Substitutions in a minibinder against a phage glutaredoxin family protein

The target was a glutaredoxin family protein, or possibly one domain of it, from an unclassified Caudoviricetes phage.

Target sequence: MITIYGKTNCPSCVTAKALLDSKSIGYEYKQLDKDYTVDDLMTVFMEHGVNPRAGLPLVVEDGNVLTLEELKTL

Starting binder, a helical protein of 89 residues: GDDEDVAKYLKYIKFILSAVDEEEKEVLGRVFNRLFKEVKGISAKTALRAFLRFLLDLFSEAADIESLSSEEAIERLEERFFRAFEEAQ

A model of the two together, with the target as the first chain:
Amino acid sequence: MITIYGKTNCPSCVTAKALLDSKSIGYEYKQLDKDYTVDDLMTVFMEHGVNPRAGLPLVVEDGNVLTLEELKTL
Amino acid sequence: GDDEDVAKYLKYIKFILSAVDEEEKEVLGRVFNRLFKEVKGISAKTALRAFLRFLLDLFSEAADIESLSSEEAIERLEERFFRAFEEAQ
């Protein structure tokens, strides 16, 4: 199961969705302020040891954080 | 309480800044100080949460932090910051 934590006005979030869509890979998309809060997001970042300096999207597959580059090779 | 929330937001901000280089930190510190002066009359909790959201938006929208060195760029970011405060009110 792949989960994308995204937000509005986020070009890389759109790219992540488009990459998975083009490969017909299923995922759950969570929208900031709709499906989770900044507080929730910080917990997720800290749980995975990922600094938010990288920004959104945050892509998680079965407890592993994936980069956009990794999404391209799926 | 508010004191616990303030401590939490400070912890998050410190975590973010640990991965930001010294030049970026100096620029963001100047932005924070200017924005914090302009938001008098609201709680520290609200200001810190808005700054945390500002940092997230900045990093996620691929904004170039080096562009913050000009007074004009800083003023543009202040406008975004105050807009976020208006939404948080």

The site comprised a target helix bearing Val38, Asp39, Leu41, Met42, Thr43, Phe45 and Met46, and loops bearing Lys7, Leu32, Asp33 and residues from Val50 to Leu56. All structures and changes in binding were computed, not measured. Each design was built on and compared with the incumbent, the best design to that point. Residues below are the binder's unless assigned to the target.

Design 1. Arginine replaced Lys11, tyrosine Leu56 and glutamine Phe59. The originals had touched, respectively, target Met46, target Leu41 and Leu56, and target Arg53. With these substitutions, binding would probably be severely compromised. No reliable complex emerged; added polarity at nonpolar contacts was one possible cause.

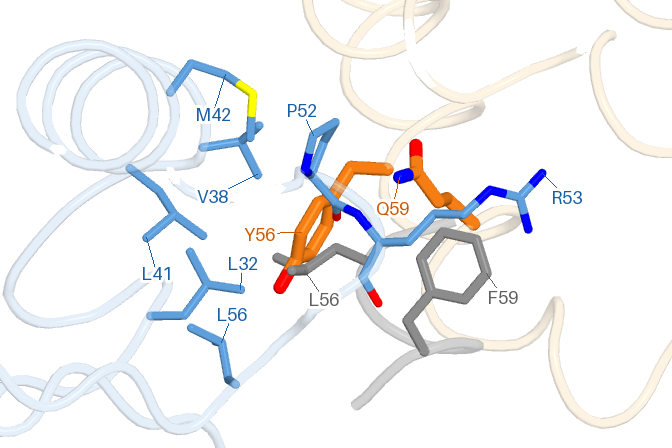
Tyrosine for Leu56 and glutamine for Phe59 near target Leu41, Arg53 and Leu56, with old side chains gray, new ones orange and target residues blue. In every panel, a dashed line is a polar contact in that particular model; the text counts only contacts that most of the models share.

Design 2. Leucine stood in place of Phe15, which had lain against target Met46 and Val50 to Pro52, and lysine in place of Leu56, the partner of two target leucines. Predicted binding fell sharply. The binder could not be placed with confidence, perhaps because a charge now faced nonpolar surface, though losing the ring may also have mattered.

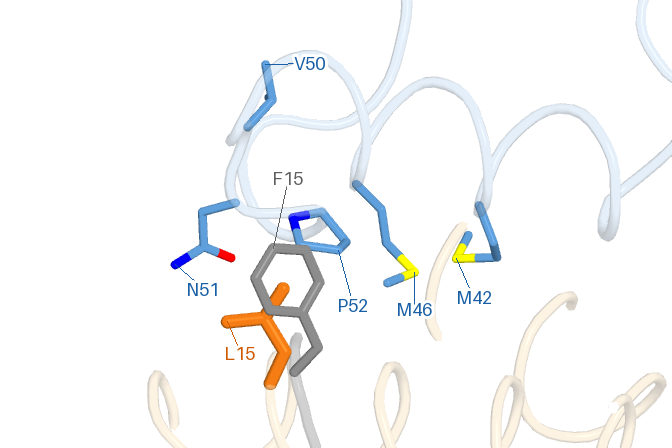
Leucine for Phe15 near target Met46, Val50 and Pro52.

Design 3. Aspartate replaced Ser60, which had hydrogen-bonded to the backbone of target Leu56, and arginine replaced Glu86, which had no stable contact. Were the binder to take on both, no real change in binding would be expected. Asp60 formed a salt bridge with target Lys7, but binder Leu56 left its leucine partners for target Met42, possibly offsetting the gain.

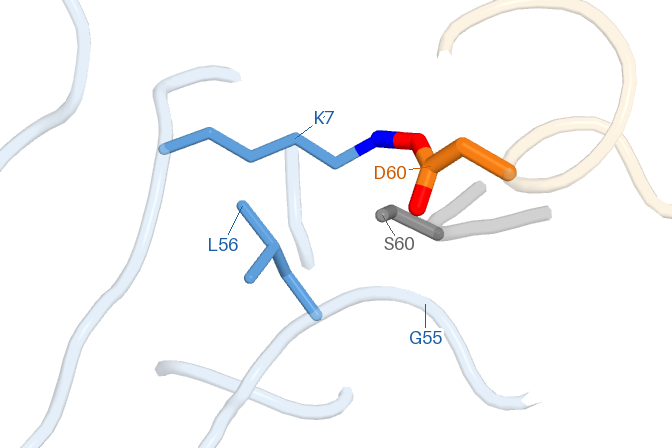
Aspartate for Ser60 near target Lys7 and Leu56.

Design 4. Isoleucine replaced Leu52, which had rested on target Val38 and Met42, and glutamine replaced Leu56, beside target Leu41 and Leu56. Binding would probably be compromised. Ile52 kept only target Val38, and salt bridges to target Asp39 and Lys7 disappeared. Gln56 still met both leucines, presumably a poor setting for a polar amide.

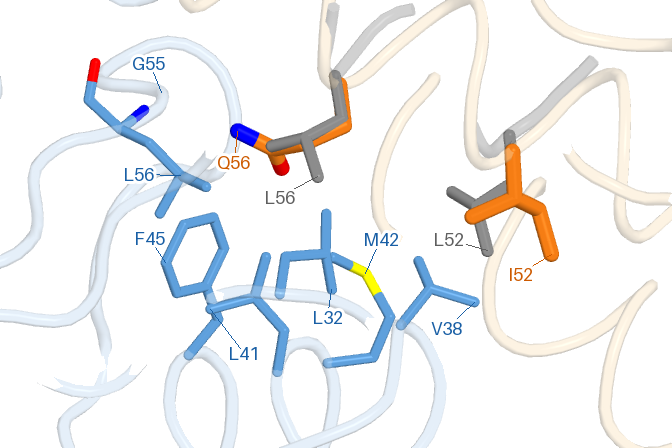
Glutamine for Leu56 and isoleucine for Leu52 near target Val38, Leu41 and Leu56.

Design 5. Lysine was placed at both Arg49, which had paired with target Asp39, and Phe59, which had leaned on target Arg53. Predicted binding dropped steeply. No dependable pose was found. Position 49 kept its charge, so suspicion fell on Lys59, which would bring like charge toward the target arginine.

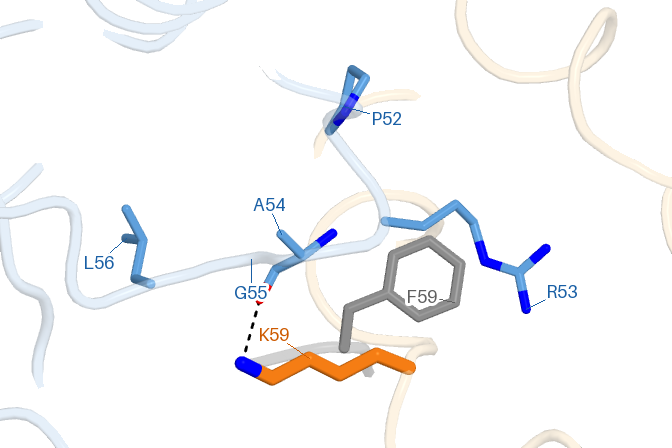
Lysine for Phe59 near target Pro52 and Arg53.

Design 6. Alanine replaced Lys8, the salt-bridge partner of target Asp39; leucine replaced Phe59, against target Arg53; and glutamate replaced Ile65, which had grazed that arginine. The expected result was a large loss of binding. The binding mode became uncertain. Three different replacements of Phe59 had now accompanied such losses, suggesting a role for its ring, although none was tested alone.

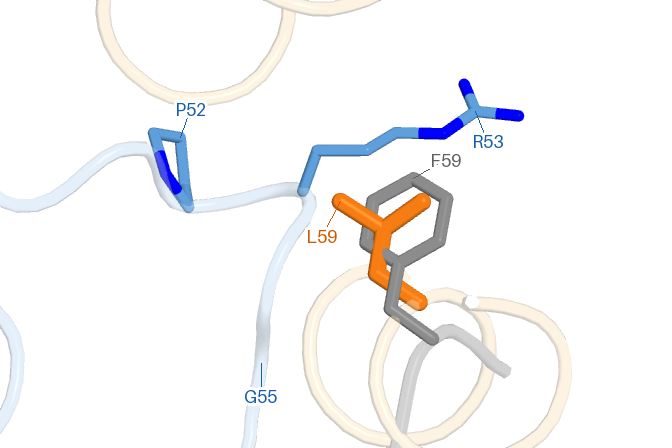
Leucine for Phe59 near target Pro52 and Arg53.

Design 7. Valine replaced Ile16, which had touched target Pro52; glutamate replaced Arg49, paired with target Asp39; and glutamine replaced Glu61, which had engaged target Lys7 and Asn9. Binding would probably be about the same. Val16 met target Met42, and both salt bridges were lost. They were either dispensable or offset by new contacts, including a hydrogen bond from Tyr12 to target Asp39.

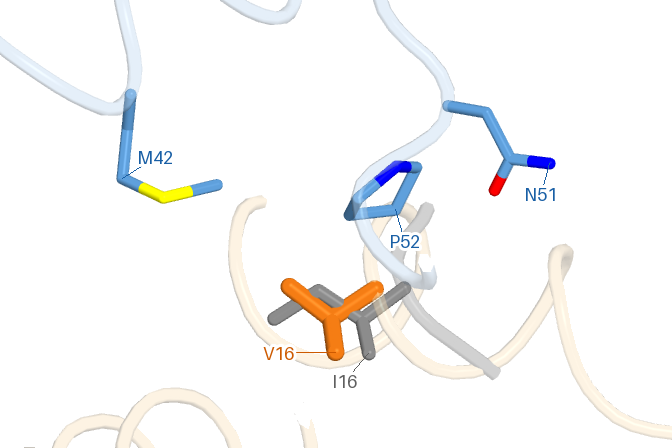
Valine for Ile16 near target Met42 and Pro52.

Design 8. Methionine stood in place of Ile16, and isoleucine in place of Leu52 and Leu55. Ile16 had touched target Pro52, Leu52 target Val38 and Met42, and Leu55 nothing consistently. Predicted binding rose, and this design became the incumbent. Met16 reached target Met42, Ile52 only brushed its former partners, and Ile55 made no lasting contact. Ala19 gained target Pro52 and Tyr12 hydrogen-bonded to target Asp39. Flexible methionine may have fitted the nonpolar surface well, but design 7 showed similar changes without benefit, so the contacts left the gain unexplained.

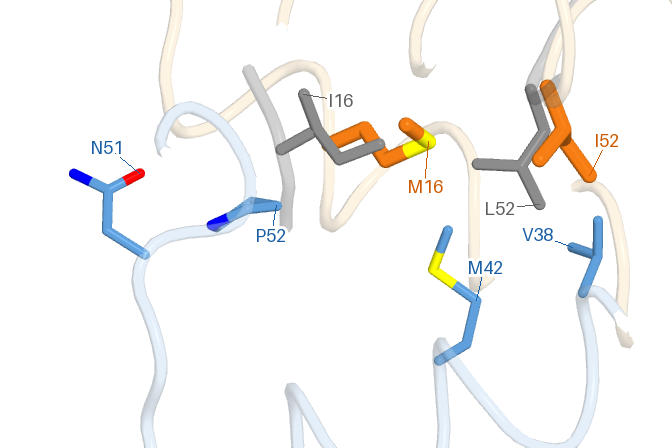
Methionine for Ile16 and isoleucine for Leu52 near target Val38, Met42 and Pro52.

Design 9. Leucine replaced Tyr12, which had contacted target Asp39, Met42 and Met46; glutamate replaced Phe15, on target Met42, Phe45, Met46 and Pro52; and aspartate replaced Glu24, paired with target Arg53. A loss of binding was expected. The pose shifted: Leu12 met target Leu41, Met42 and Pro52, Glu15 hydrogen-bonded to target Asn51, and Asp24 lost the arginine. Removing two rings probably left the nonpolar patch less well covered.

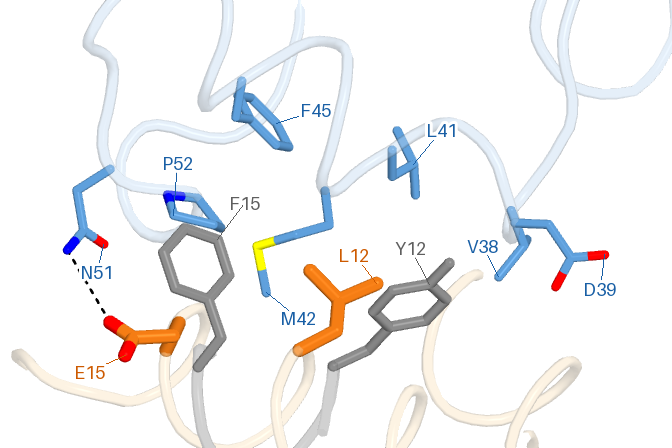
Leucine for Tyr12 and glutamate for Phe15 near target Asp39, Met42, Phe45 and Pro52.

Design 10. Aspartate replaced Asn33, which had no stable contact, and tryptophan replaced Leu56, against target Leu41 and Leu56. Binding would probably be little affected. Trp56 kept those partners and added target Leu32, Val38, Met42, Phe45 and Gly55. However, Lys8 and Tyr12 lost their polar bonds to target Asp39, which may have cancelled the benefit of broader packing.

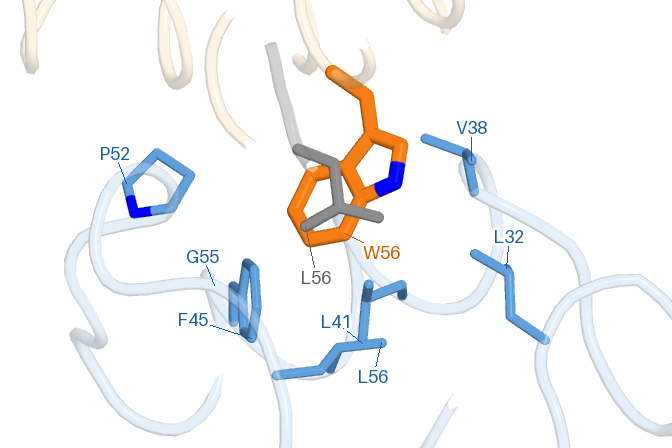
Tryptophan for Leu56 near target Val38, Leu41, Phe45 and Leu56.

Design 11. Lysine replaced Tyr12, which had spanned target Asp39, Met42 and Met46, and valine replaced Ala19, against target Pro52 and Arg53. Predicted binding declined greatly. Lys12 formed a salt bridge with target Asp39 but gave up target Met46, while Val19 added target Asn51. A charge beside the methionines, or crowding at the loop, may have outweighed these new contacts.

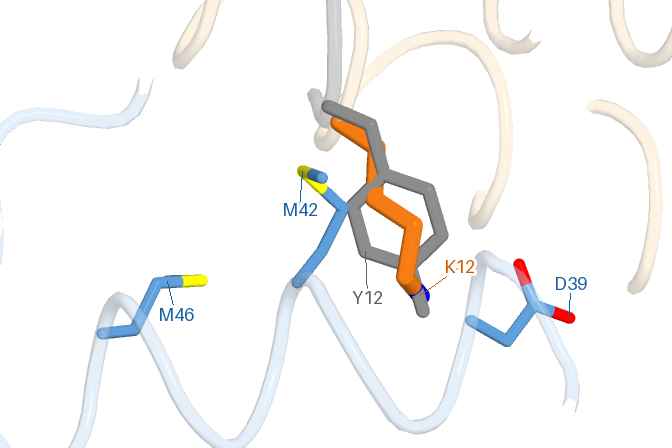
Lysine for Tyr12 near target Asp39, Met42 and Met46.

Design 12. Phenylalanine stood in place of Lys8, paired with target Asp39, and alanine in place of Leu56, on the target leucines. Were the binder to take on both, a severe loss of binding would be predicted. No credible pose remained. Alanine probably left the hydrophobic patch unfilled, and phenylalanine offered the aspartate no complementary charge.

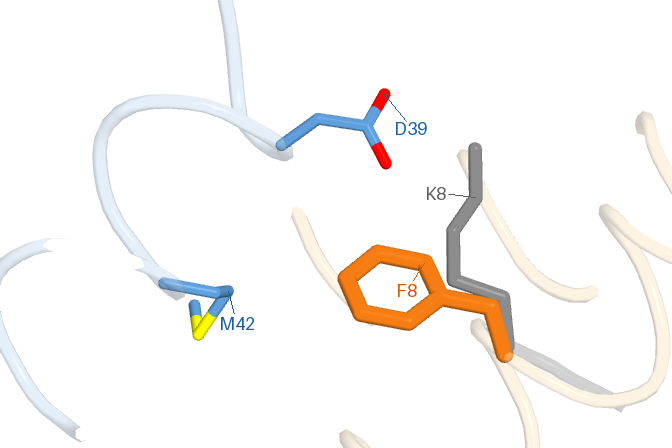
Phenylalanine for Lys8 near target Asp39 and Met42, with the variant laid onto the earlier design's pose.

Design 13. Glutamate replaced Ala7, which had no stable contact; phenylalanine replaced Tyr12, hydrogen-bonded to target Asp39; and glutamine replaced Ser60, bonded to the backbone of target Leu56. Binding would probably be weakened. Phe12 lay on target Met42, Phe45 and Met46, and Gln60 touched target Lys7. Losing both hydrogen bonds and the Lys8 salt bridge was a plausible cause, although Tyr9 took up target Asp39.

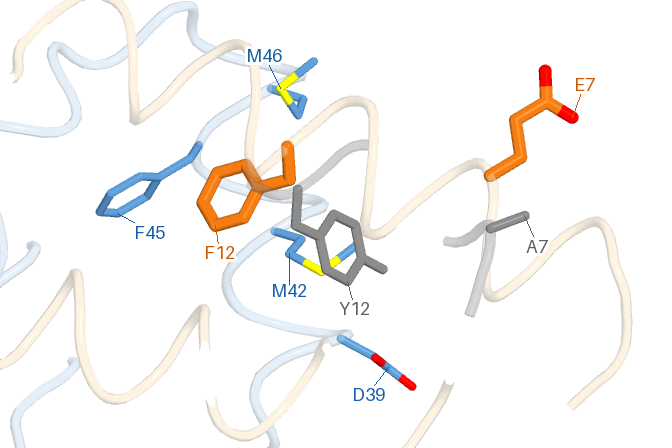
Phenylalanine for Tyr12 and glutamate for Ala7, shown with target Asp39, Met42, Phe45 and Met46.

Design 14. Asparagine replaced both Lys11, which had grazed target Met46, and Glu24, paired with target Arg53. Lysine replaced Glu87, which had lain near the like-charged target Asp33. Predicted binding went down. Asn11 still grazed the methionine, while Asn24 and Lys87 made no stable contact. Losing the salt bridge and the Tyr12 hydrogen bond apparently outweighed any relief of repulsion.

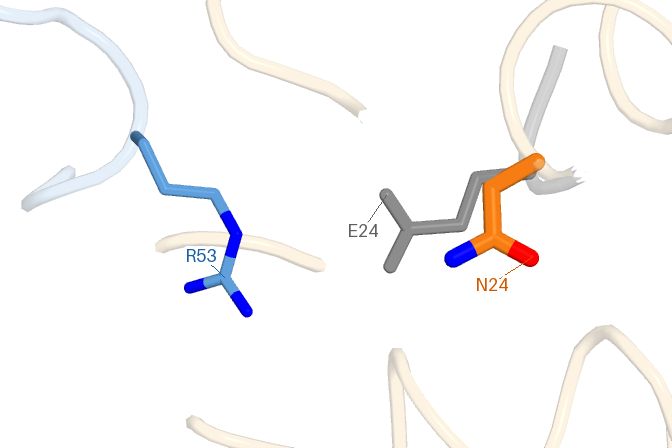
Asparagine for Glu24 near target Arg53.

Design 15. Phenylalanine replaced Tyr12, the partner of target Asp39, Met42 and Met46, and serine replaced Ala19, against target Pro52 and Arg53. The expected result was poorer binding. Phe12 touched only target Met42 and Phe45, and Ser19 kept a backbone hydrogen bond to target Arg53 but lost its packing. Together with design 13, this suggested that position 12 benefited from a hydrogen-bonding group.

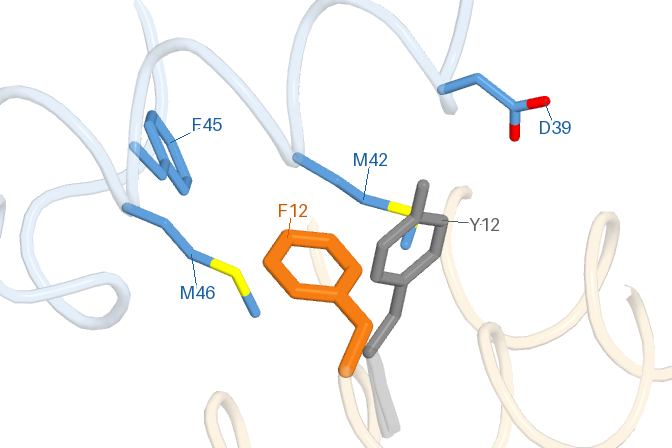
Phenylalanine for Tyr12 near target Asp39, Met42 and Phe45.

Design 16. Tryptophan replaced Ala19, on target Pro52 and Arg53, and tyrosine replaced Glu24, paired with that arginine. Binding would probably be impaired. Trp19 added target Asn51, Tyr24 made no lasting contact, and Glu66 took over the salt bridge. Phe15 lost target Met42, hinting that bulk at the loop disturbed neighboring packing.

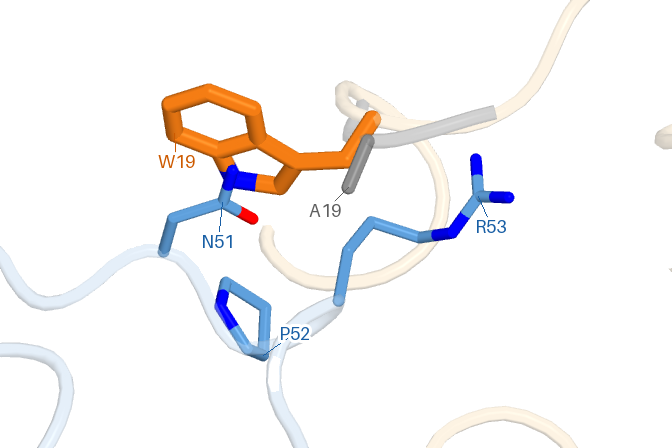
Tryptophan for Ala19 near target Asn51, Pro52 and Arg53.

Design 17. Glutamine stood in place of Tyr12, which had contacted target Asp39, Met42 and Met46, and tryptophan in place of Leu56, on the target leucines. Predicted binding went up, making this design the incumbent. Gln12 kept those contacts and hydrogen-bonded to target Thr43 and the backbone of target Asp39. Trp56 covered target Val38, Leu41, Met42, Phe45, Gly55 and Leu56. Arg49 again paired with target Asp39, while Lys8 and Glu24 lost their salt bridges. Since tryptophan had brought no net gain in design 10, the slimmer, neutral glutamine may have complemented it.

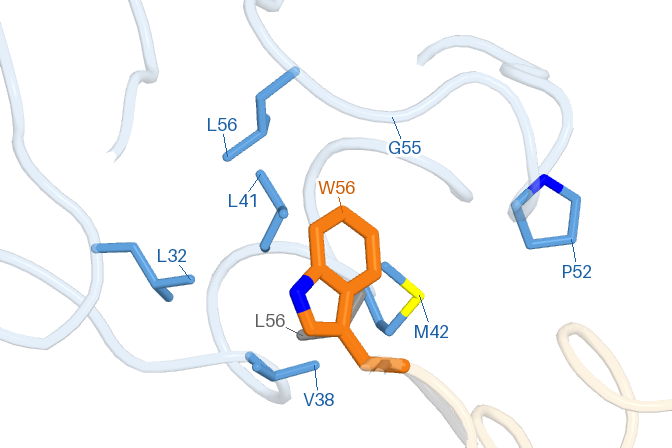
Tryptophan for Leu56 near target Val38, Leu41, Met42 and Leu56, with the preceding binder laid onto this design's pose.

Design 18. Threonine replaced Asp21, which had no stable contact, and glutamate replaced Ser60, by now only brushing target Lys7. Were the binder to take on both, the predicted result would be improved binding, and they were retained. Glu60 formed a salt bridge with target Lys7, Thr21 grazed target Arg53, and Glu24 regained that arginine. Both charge pairs probably helped, although aspartate had also reached the lysine in design 3 without benefit, so glutamate's length or the altered surroundings may have mattered.

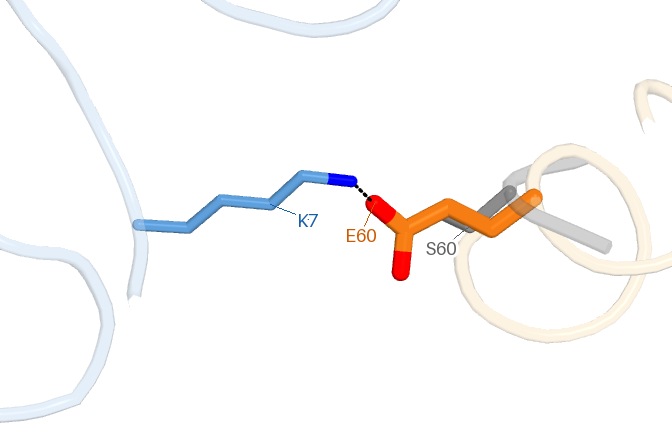
Glutamate for Ser60 near target Lys7.

Design 18 was the best overall, with a confidently modelled interface and predicted binding far better than at the start. It carried Gln12, Met16, Thr21, Ile52, Ile55, Trp56 and Glu60.

Final sequence: GDDEDVAKYLKQIKFMLSAVTEEEKEVLGRVFNRLFKEVKGISAKTALRAFIRFIWDLFEEAADIESLSSEEAIERLEERFFRAFEEAQ

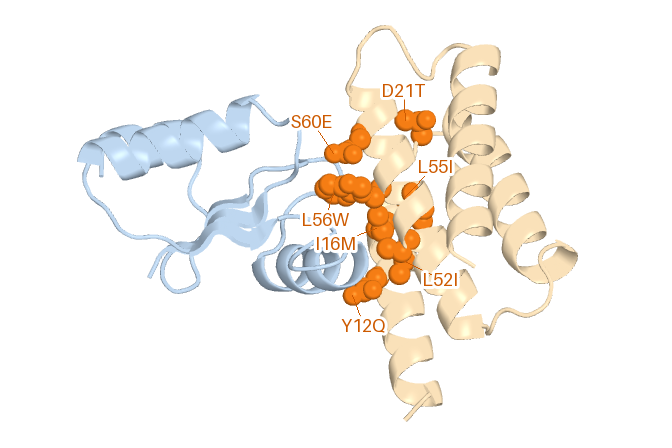
The final complex, with the target pale blue, the binder pale orange and side chains differing from the start as orange spheres.

Because substitutions were always combined, preferences at single positions remained inferences. The predictions favored covering the target's nonpolar surface around Leu41, Met42, Phe45 and Met46 with Trp56, Phe15 and Met16, and pairing that tryptophan with a neutral hydrogen-bonding glutamine at position 12. At the target's Pro52 and Arg53 loop, they favored a small Ala19 and an aromatic Phe59. Around this core they favored complementary charges: Glu60 for target Lys7, Glu24 for target Arg53, and Arg49 and Arg53 for target Asp39 and Asp33, respectively, although several salt bridges came and went without deciding the outcome.

The predictions disfavored designs with alanine, lysine, glutamine or tyrosine at position 56, or leucine, phenylalanine or lysine at position 12, and every tested replacement of Lys8, Phe15, Ala19, Glu24 or Phe59. An added contact or salt bridge was not enough by itself to improve predicted binding.